# Side-chain swaps in an antibody Fv against a DUF2283 protein

The target was a bacterial DUF2283 domain-containing protein.

Target sequence: MKIEYDKEADALYIQLREAYVSDNIDIEEGITVDLDEKRHIVGIEVLDASKKLSLKDLVNITIENLPIEKVETSTV

Starting Fv, numbered sequentially along each chain: VH: QLQLQESGPGLVKPSETLTLTCTVSGGSISSIHVVYVWIRQPPGKGLEWIGHIYYDGEPNYNPSLKSRVTVSVDTSKNQFSLKLNSVAATDTALYYCARWVYFQSSVVHQIWGQGTLVTVSS VL: QSALTQPASVSGSPGQSITISCTGTSSDDVDLNKVSWYQQHPGKAPELMIYKVSKRPSGVSDRFSGSKSGNTASLTISGLQAEDEADYYCSSTDIEGVVVFGGGTKLTVL

Predicted starting complex, target first:
């Protein structure tokens, strides 16, 4: 999973999955959802990102209640 | 600042291969929304798209040039290249490399090199 | 022959509005909903002025506007200024991703 910011274009991409993008849907001005050929979400495109988001907030990502399995020493 | 610079010979003999390299500085070439483009402009004439490539994808070419052209990317050198085989006088042009940012199925931002003149002459 | 047709030249006086047309040839699959417009001053690389018919990149004056009606896209420059004297190209892509440029229009400011 990758978040890319293009400083030159002021454009942000949130890649949810590595897949070929075959279509897209505009949700609102400057916000687009990318879809694969089965119409499952691949990523989110944001234009004028610095005007829509505080870029400072991107360094403060909180993921709550992520299901993390217990790591154990295992032998086969 | 991200910048593009074309490099290569200014003079090429007919029937030889033209090779141009575009060096990207001030940023990484490895971006999934960026297309790396070659465009030429014969003296006093209009713009002609030669081809383009994503950093890790198959290239796409102008059908009129497809049999003679190869575009490639070398991410380790932050460069992309053009090869045009069997050149003729009609290949004399100002050659531009460009970085096009592709969002919403359209090019929303561009950075161009300064261009390099290539003359095909004996 | 380009699949996009532009007039060879247009002219206007300072302060006027002028329009440059870009017409798709019949039966070609060039998508005018993806039309871009470029300005090129002598000795310089083209600059993207309009994308997706009517959108302006950051830094482009609102004197530049784009529209489309039927099979013709238009670039309109209002409040014409001497520095607007340049060559202007329309461009779009076909369904296979082939990029096509119009033949270019020389704008002269009188």
């Amino acid at each position: 999973m990758k978040i890319e910011y293009d400083k030159e274009a002021d454009a942000l991409y949130i890649q949810l999955r590595e897949a070929y993008v075959s279509d897209n849907i505009d949700i609102e001005e400057g916000i687009t959802v990318d879809l694969d050929e089965k119409r499952h979400i691949v990523g989110i495109e944001v234009l004028d990102a610095s005007k829509k988001l505080s870029l400072k907030d991107l360094v403060n990502i909180t993921i709550e209640n992520l299901p993390i399995e217990k790591v154990e020493t295992s032998t086969v | 600042q991200l910048q593009l610079q074309e490099s290569g010979p200014g003079l090429v003999k007919p029937s030889e291969t033209l090779t141009l390299t575009c060096t990207v500085s001030g940023g990484s070439i490895s971006s999934i929304h960026v297309v790396y483009v070659w465009i030429r402009q014969p003296p006093g004439k209009g713009l002609e798209w030669i081809g383009h490539i994503y950093y890790d994808g198959e290239p796409n070419y102008n059908p009129s040039l497809k049999s003679r052209v190869t575009v490639s990317v070398d991410t380790s050198k932050n460069q992309f290249s053009l090869k045009l085989n069997s050149v003729a006088a009609t290949d004399t042009a100002l050659y531009y490399c460009a970085r096009w940012v592709y969002f919403q199925s359209s090019v929303v931002h561009q950075i161009w090199g300064q261009g390099t003149l290539v003359t095909v002459s004996s | 022959q380009s699949a996009l047709t532009q007039p060879a030249s247009v002219s206007g006086s300072p302060g006027q509005s002028i329009t440059i047309s870009c017409t798709g040839t019949s039966s070609d699959d060039v998508d005018l909903n993806k039309v871009s417009w470029y300005q090129q001053h002598p000795g310089k690389a083209p600059e993207l002025m309009i994308y997706k018919v009517s959108k302006r990149p950051s830094g482009v004056s609102d004197r530049f506007s784009g529209s489309k009606s039927g099979n013709t896209a238009s670039l309109t420059i209002s409040g014409l200024q001497a520095e607007d004297e340049a060559d202007y190209y329309c461009s779009s892509t076909d369904i296979e991703g082939v990029v096509v440029f119009g033949g270019g229009t020389k704008l002269t400011v009188l």

All structures described here were computer models of the complex, so every outcome is a prediction rather than a measurement.

## Design 1: H:F103->V

The swap H:F103->V made the modelled interface deteriorate (H: and L: mark the binder's heavy and light chains; target residues have no prefix). In CDR-H3, the phenylalanine had rested against A11, L12, E45 and L47. With valine, the Fv could not be placed reliably, perhaps because the short side chain could not span this largely nonpolar patch. The starting Fv remained the parent sequence, the basis for further swaps.

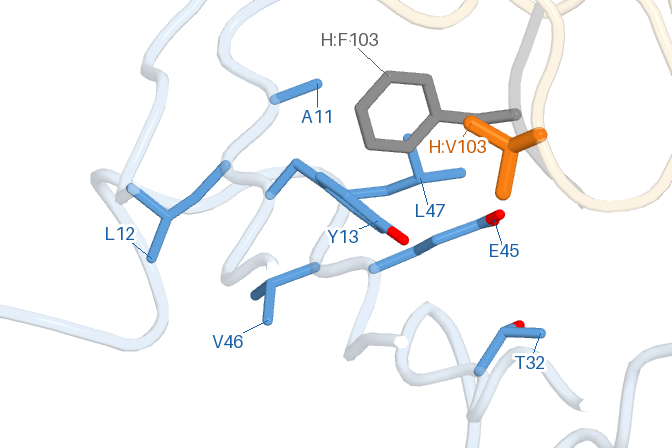
H:F103->V is overlaid on the parent's pose near A11, L12, E45 and L47, with the old side chain gray, the new one orange and target residues blue. The close-ups each come from a single predicted structure, whose polar contacts are dashed; the text goes by what most predictions agree on, which may be fewer bonds.

## Design 2: H:S30->W and H:V108->P

With H:S30->W and H:V108->P, the modelled interface improved, and both swaps entered the parent sequence. Position H:30 in CDR-H1 made no lasting target contact before or after, while proline in CDR-H3 kept valine's contact with L47. Hydrogen bonds appeared from the H:L2 backbone to E8 and from H:S105 to E45, although H:V101 left A9 and H:F103 left L47. Proline may have stiffened the loop usefully, but neither swap was tested alone.

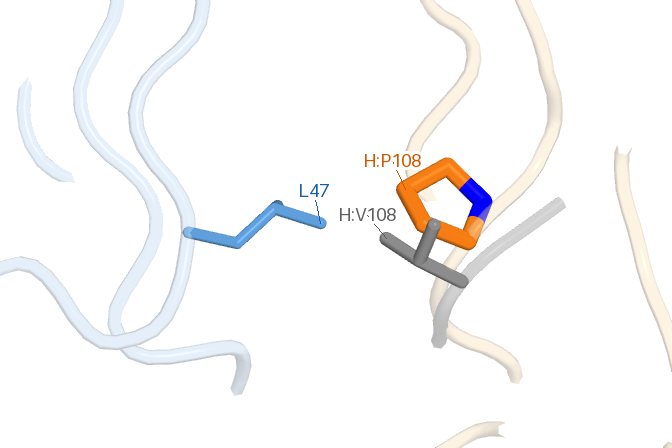
H:V108->P is shown beside target L47.

## Design 3: H:Q104->F, L:Y51->F and L:K55->F

The design combining H:Q104->F, L:Y51->F and L:K55->F was expected to be a stronger binder and became the parent sequence. In CDR-H3, glutamine had touched V21, whereas H:F104 lay along V21, S22, D23 and N24 and hydrogen-bonded to E45 through its backbone. Framework position L:51 lost its hydroxyl but stayed against L47. In CDR-L2, L:55 traded a salt bridge with D26 for packing against E29, G30, L47 and D48. This comparison could not assign the gain to any one swap.

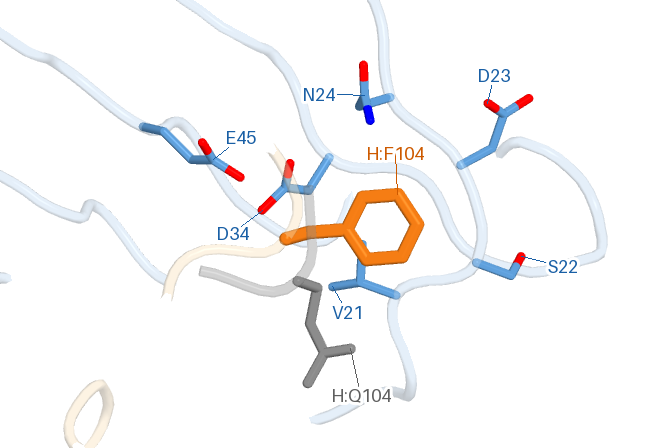
H:Q104->F is shown with target V21, S22, D23, N24 and E45.

## Design 4: H:V101->Y

H:V101->Y improved the modelled interface and was carried forward. At this CDR-H3 position, valine had reached only A9, while tyrosine covered D6, A9 and A11. Alanines leave room for a bulky partner, and the ring probably filled space that valine had left open.

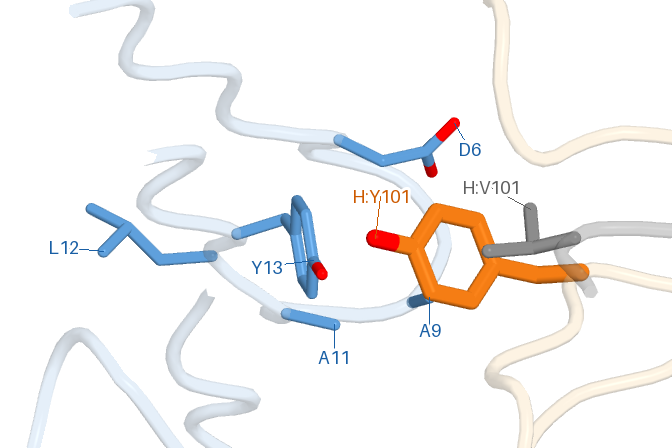
H:V101->Y appears alongside target D6, A9 and A11.

## Design 5: H:F103->R

After H:F103->R, the modelled interface deteriorated sharply. Phenylalanine had contacted A11, Y13, E45 and L47. Arginine formed salt bridges with D34 and E45 and a hydrogen bond to Y13, but it gave up A11 and L47, and H:S105 lost a hydrogen bond to E45. The new charge pairs apparently could not repay the loss of nonpolar packing, and the parent sequence stood.

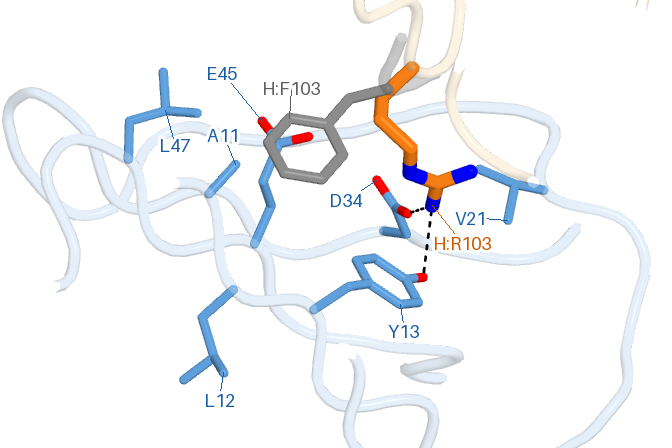
H:F103->R is shown among target A11, Y13, D34, E45 and L47.

## Design 6: H:S31->K, H:V34->N and H:F103->I

Together, H:S31->K, H:V34->N and H:F103->I were expected to give a much weaker binder and were dropped. In the parent's CDR-H1, H:S31 had hydrogen-bonded to E4 and H:V34 had only grazed D6. The variant gave no dependable binding arrangement. Loss of the H:F103 ring was a plausible cause, though the other swaps may have contributed.

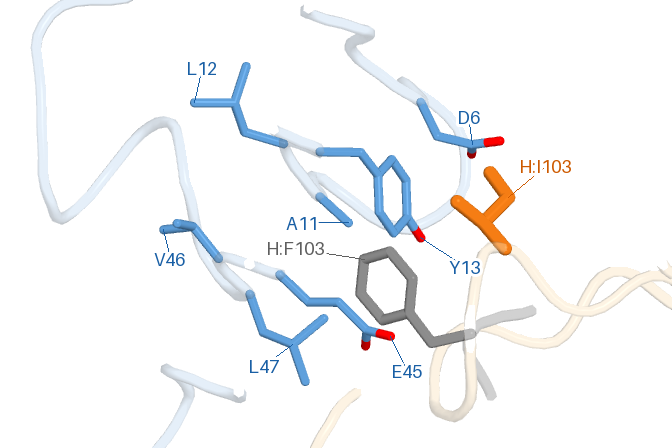
H:F103->I is drawn with target A11, Y13, E45 and L47.

## Design 7: H:F104->Q

The reversal H:F104->Q left the modelled interface about as good as before, and the parent sequence kept phenylalanine. Glutamine preserved the V21 contact and the backbone hydrogen bond to E45, and it touched D34 in place of S22, D23 and N24. The ring's broader coverage therefore seemed to add little.

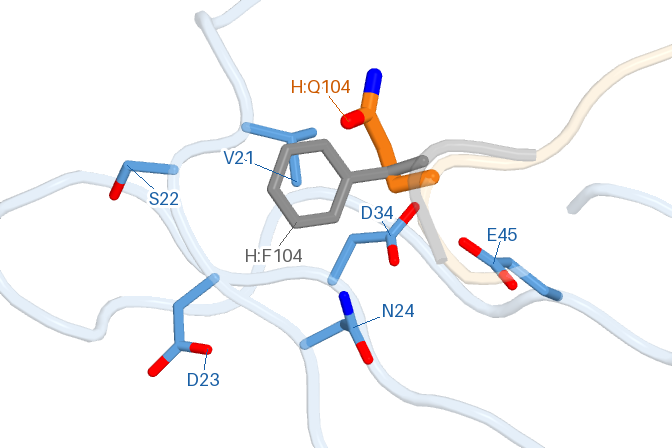
H:F104->Q is shown near target V21 to N24, D34 and E45.

## Design 8: H:Y101->R

A far weaker binder was expected from H:Y101->R, so tyrosine stayed. Its ring had covered D6, A9 and A11, whereas the arginine variant could not be positioned with confidence. Although acidic D6 lay nearby, the alanines probably offered poor surroundings for a charged group.

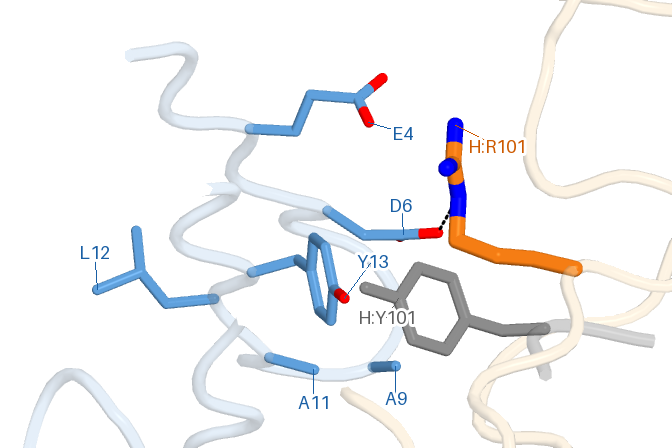
H:Y101->R appears with target E4, D6, A9 and A11.

## Design 9: H:H33->F and H:V34->N

The CDR-H1 pair H:H33->F and H:V34->N caused the modelled interface to deteriorate and was not kept. Histidine had hydrogen-bonded to E4 while leaning on Y13. Phenylalanine touched both but could not donate that bond, and H:N34 lost valine's marginal contact with D6. Elsewhere, H:Y101 gained a hydrogen bond to E4 and H:F104 shifted toward Y13 and D34. A polar ring may suit E4 better, but the effects of the swaps were not separated.

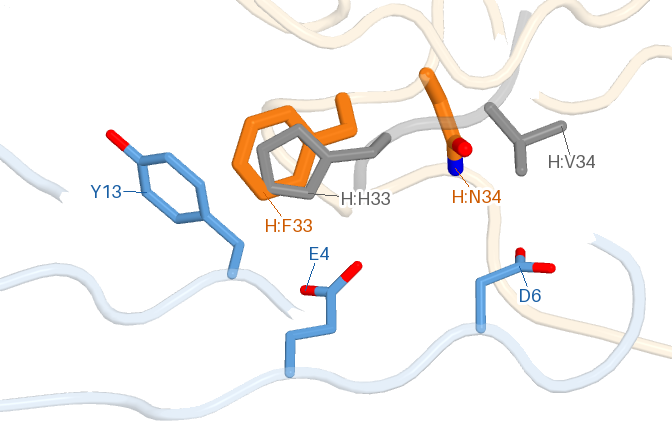
H:H33->F and H:V34->N are shown with target E4, D6 and Y13.

## Design 10: H:S31->R, H:F104->I and H:S105->N

With H:S31->R, H:F104->I and H:S105->N, the modelled interface deteriorated greatly, leaving the parent sequence unchanged. The serines had supplied hydrogen bonds, H:S31 to E4 and H:S105 to E45, and H:F104 had lain along V21 to N24. No trustworthy complex emerged for the variant, so its contacts could not reveal which swap did the damage.

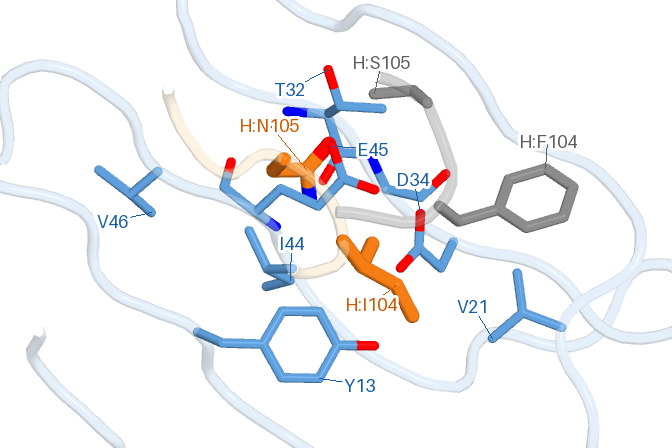
H:F104->I and H:S105->N are overlaid on the parent's pose near target V21, T32, D34 and E45.

## Design 11: H:F103->N

The H:F103->N design was expected to be a much weaker binder and was set aside. Phenylalanine's packing across A11, Y13, E45 and L47 gave way to an uncertain placement of the Fv. Taken with the valine and arginine results, the cost of this small polar amide suggested that the site needed both bulk and a nonpolar surface.

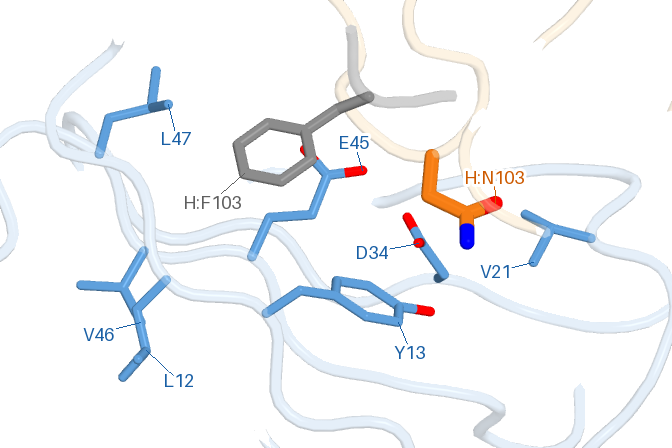
H:F103->N is drawn beside target Y13, E45 and L47.

## Design 12: H:I32->Y, H:V34->N and H:F103->H

Combining H:I32->Y, H:V34->N and H:F103->H made the modelled interface deteriorate severely, and none was retained. H:I32 in CDR-H1 had met E4 through packing and a backbone hydrogen bond, but the variant's contacts could not be established. Histidine, smaller and more polar than phenylalanine, may have fitted H:103 poorly, though the accompanying swaps prevented a firm conclusion.

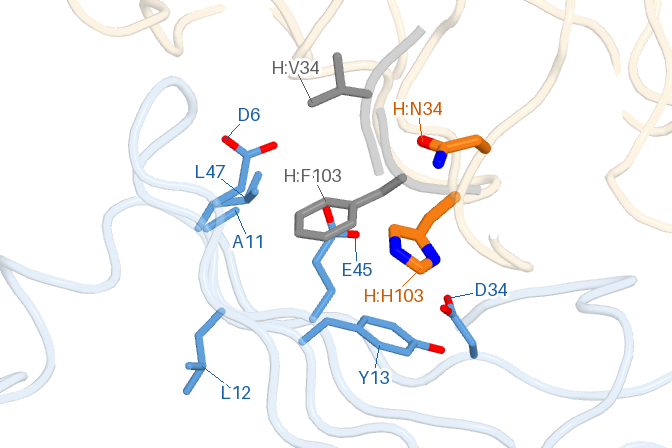
H:F103->H and H:V34->N appear with target D6, A11, Y13, E45 and L47.

## Design 13: H:R99->K

H:R99->K was expected to yield a weaker binder and was not adopted. The CDR-H3 arginine had formed a salt bridge with D6 and rested against E8, whereas lysine held neither. Positive charge alone seemed insufficient, probably because arginine's longer reach and flat guanidinium group matched the carboxylate better.

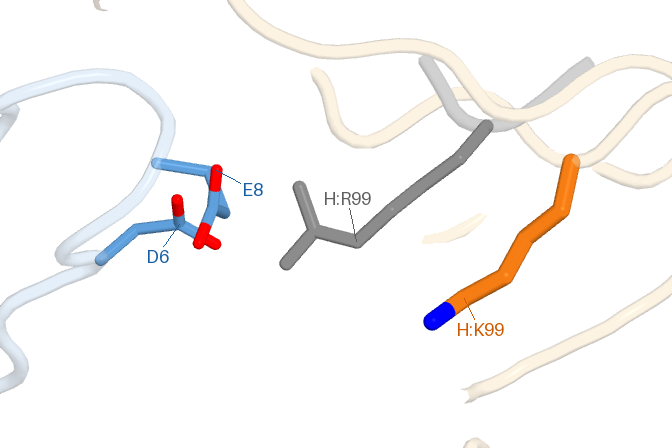
H:R99->K is shown beside target D6 and E8.

## Design 14: H:S31->Y

After H:S31->Y, predicted binding was essentially unchanged, and serine remained in the parent sequence. Tyrosine replaced the hydrogen bond to E4 with packing against E4 and D6. Meanwhile, H:Y101 gained a hydrogen bond to E4, and H:I32 stopped packing there. The gains and losses appeared to cancel.

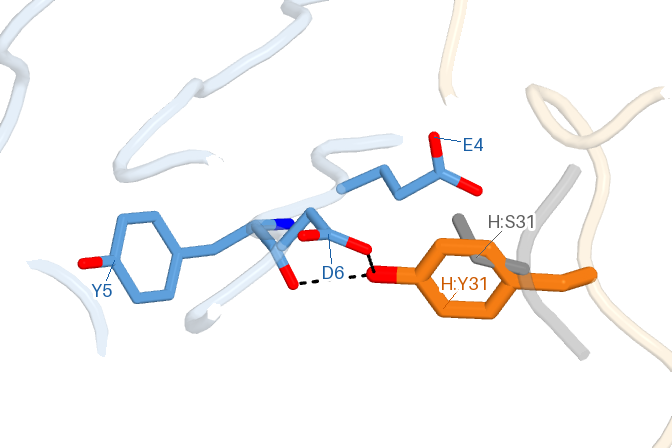
H:S31->Y is drawn with target E4, Y5 and D6.

## Design 15: H:R99->N

With H:R99->N, the modelled interface deteriorated markedly, so arginine was kept. Asparagine maintained no contact with D6 or E8, and packing was also lost between H:I32 and E4, H:Y101 and A9, and H:F104 and S22. The penalty exceeded that of lysine, plausibly because asparagine lacked charge as well as reach.

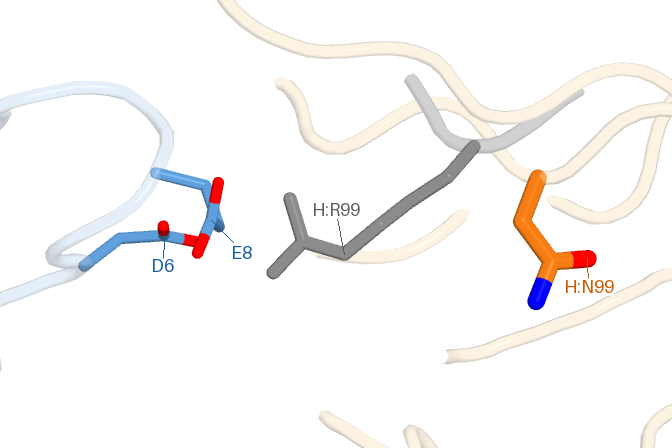
H:R99->N appears next to target D6 and E8.

## Design 16: H:R99->K, L:F55->I and L:S58->H

The design carrying H:R99->K, L:F55->I and L:S58->H was expected to be a far weaker binder and was discarded. In CDR-L2, L:F55 had lain against E29 and L47, and L:S58 had brushed D48 and K51. The variant had no well-defined position on the target. Because it fared worse than H:R99->K alone, one or both light-chain swaps probably added to the harm.

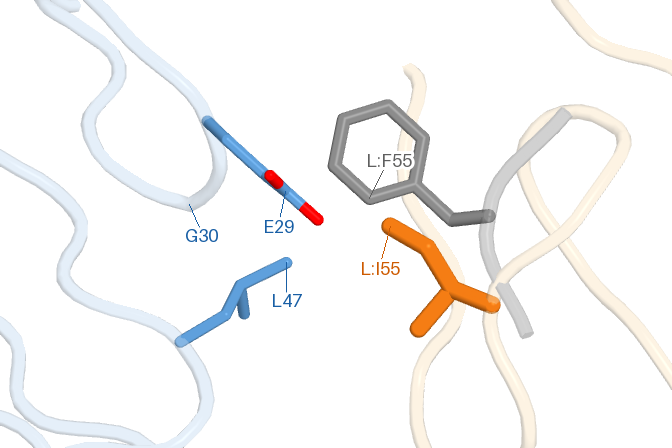
L:F55->I is shown with target E29, G30 and L47.

## Design 17: L:F55->K

The reversal L:F55->K improved the modelled interface and joined the parent sequence. Lysine gave up packing against E29 and L47 and restored the salt bridge with D26. Hydrogen bonds formed from the H:L2 backbone to E8 and from H:S31 to D6, while H:S105 exchanged one to E45 for one to N24. This acidic edge apparently preferred a positive partner, suggesting that design 3 had improved despite its swap at L:55.

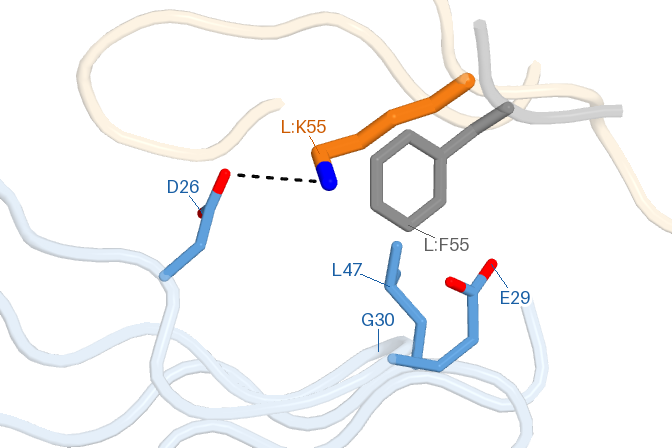
L:F55->K is drawn near target D26, E29, G30 and L47.

## The final design and what the target favors

Design 17 was the best overall and was expected to be a far stronger binder than the starting Fv, although its interface was modelled with only moderate confidence. It carried H:S30->W, H:V101->Y, H:Q104->F, H:V108->P and L:Y51->F.

Final sequence: VH: QLQLQESGPGLVKPSETLTLTCTVSGGSIWSIHVVYVWIRQPPGKGLEWIGHIYYDGEPNYNPSLKSRVTVSVDTSKNQFSLKLNSVAATDTALYYCARWYYFFSSVPHQIWGQGTLVTVSS VL: QSALTQPASVSGSPGQSITISCTGTSSDDVDLNKVSWYQQHPGKAPELMIFKVSKRPSGVSDRFSGSKSGNTASLTISGLQAEDEADYYCSSTDIEGVVVFGGGTKLTVL

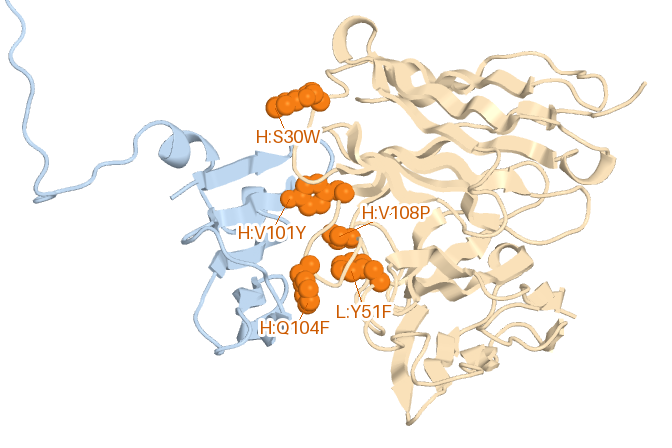
The whole final complex is shown with the target pale blue, the binder pale orange and side chains that differ from the start as orange spheres.

The predictions favored an aromatic center flanked by positive charges. At the center, H:103 needed a large nonpolar side chain, best supplied by phenylalanine, against A11, Y13, E45 and L47, and H:101 did best with tyrosine over D6, A9 and A11. On the flanks, arginine at H:99 paired with D6 and lysine at L:55 with D26.

Positions H:31 and H:104 were more tolerant, accepting serine or tyrosine and glutamine or phenylalanine, respectively. Support for H:W30, H:H33, H:S105, H:P108 and L:F51 came only from combined swaps. The models argued against small or charged replacements for the central rings, even where new salt bridges formed, and against shortening H:R99 or trading the charge of L:K55 for nonpolar packing.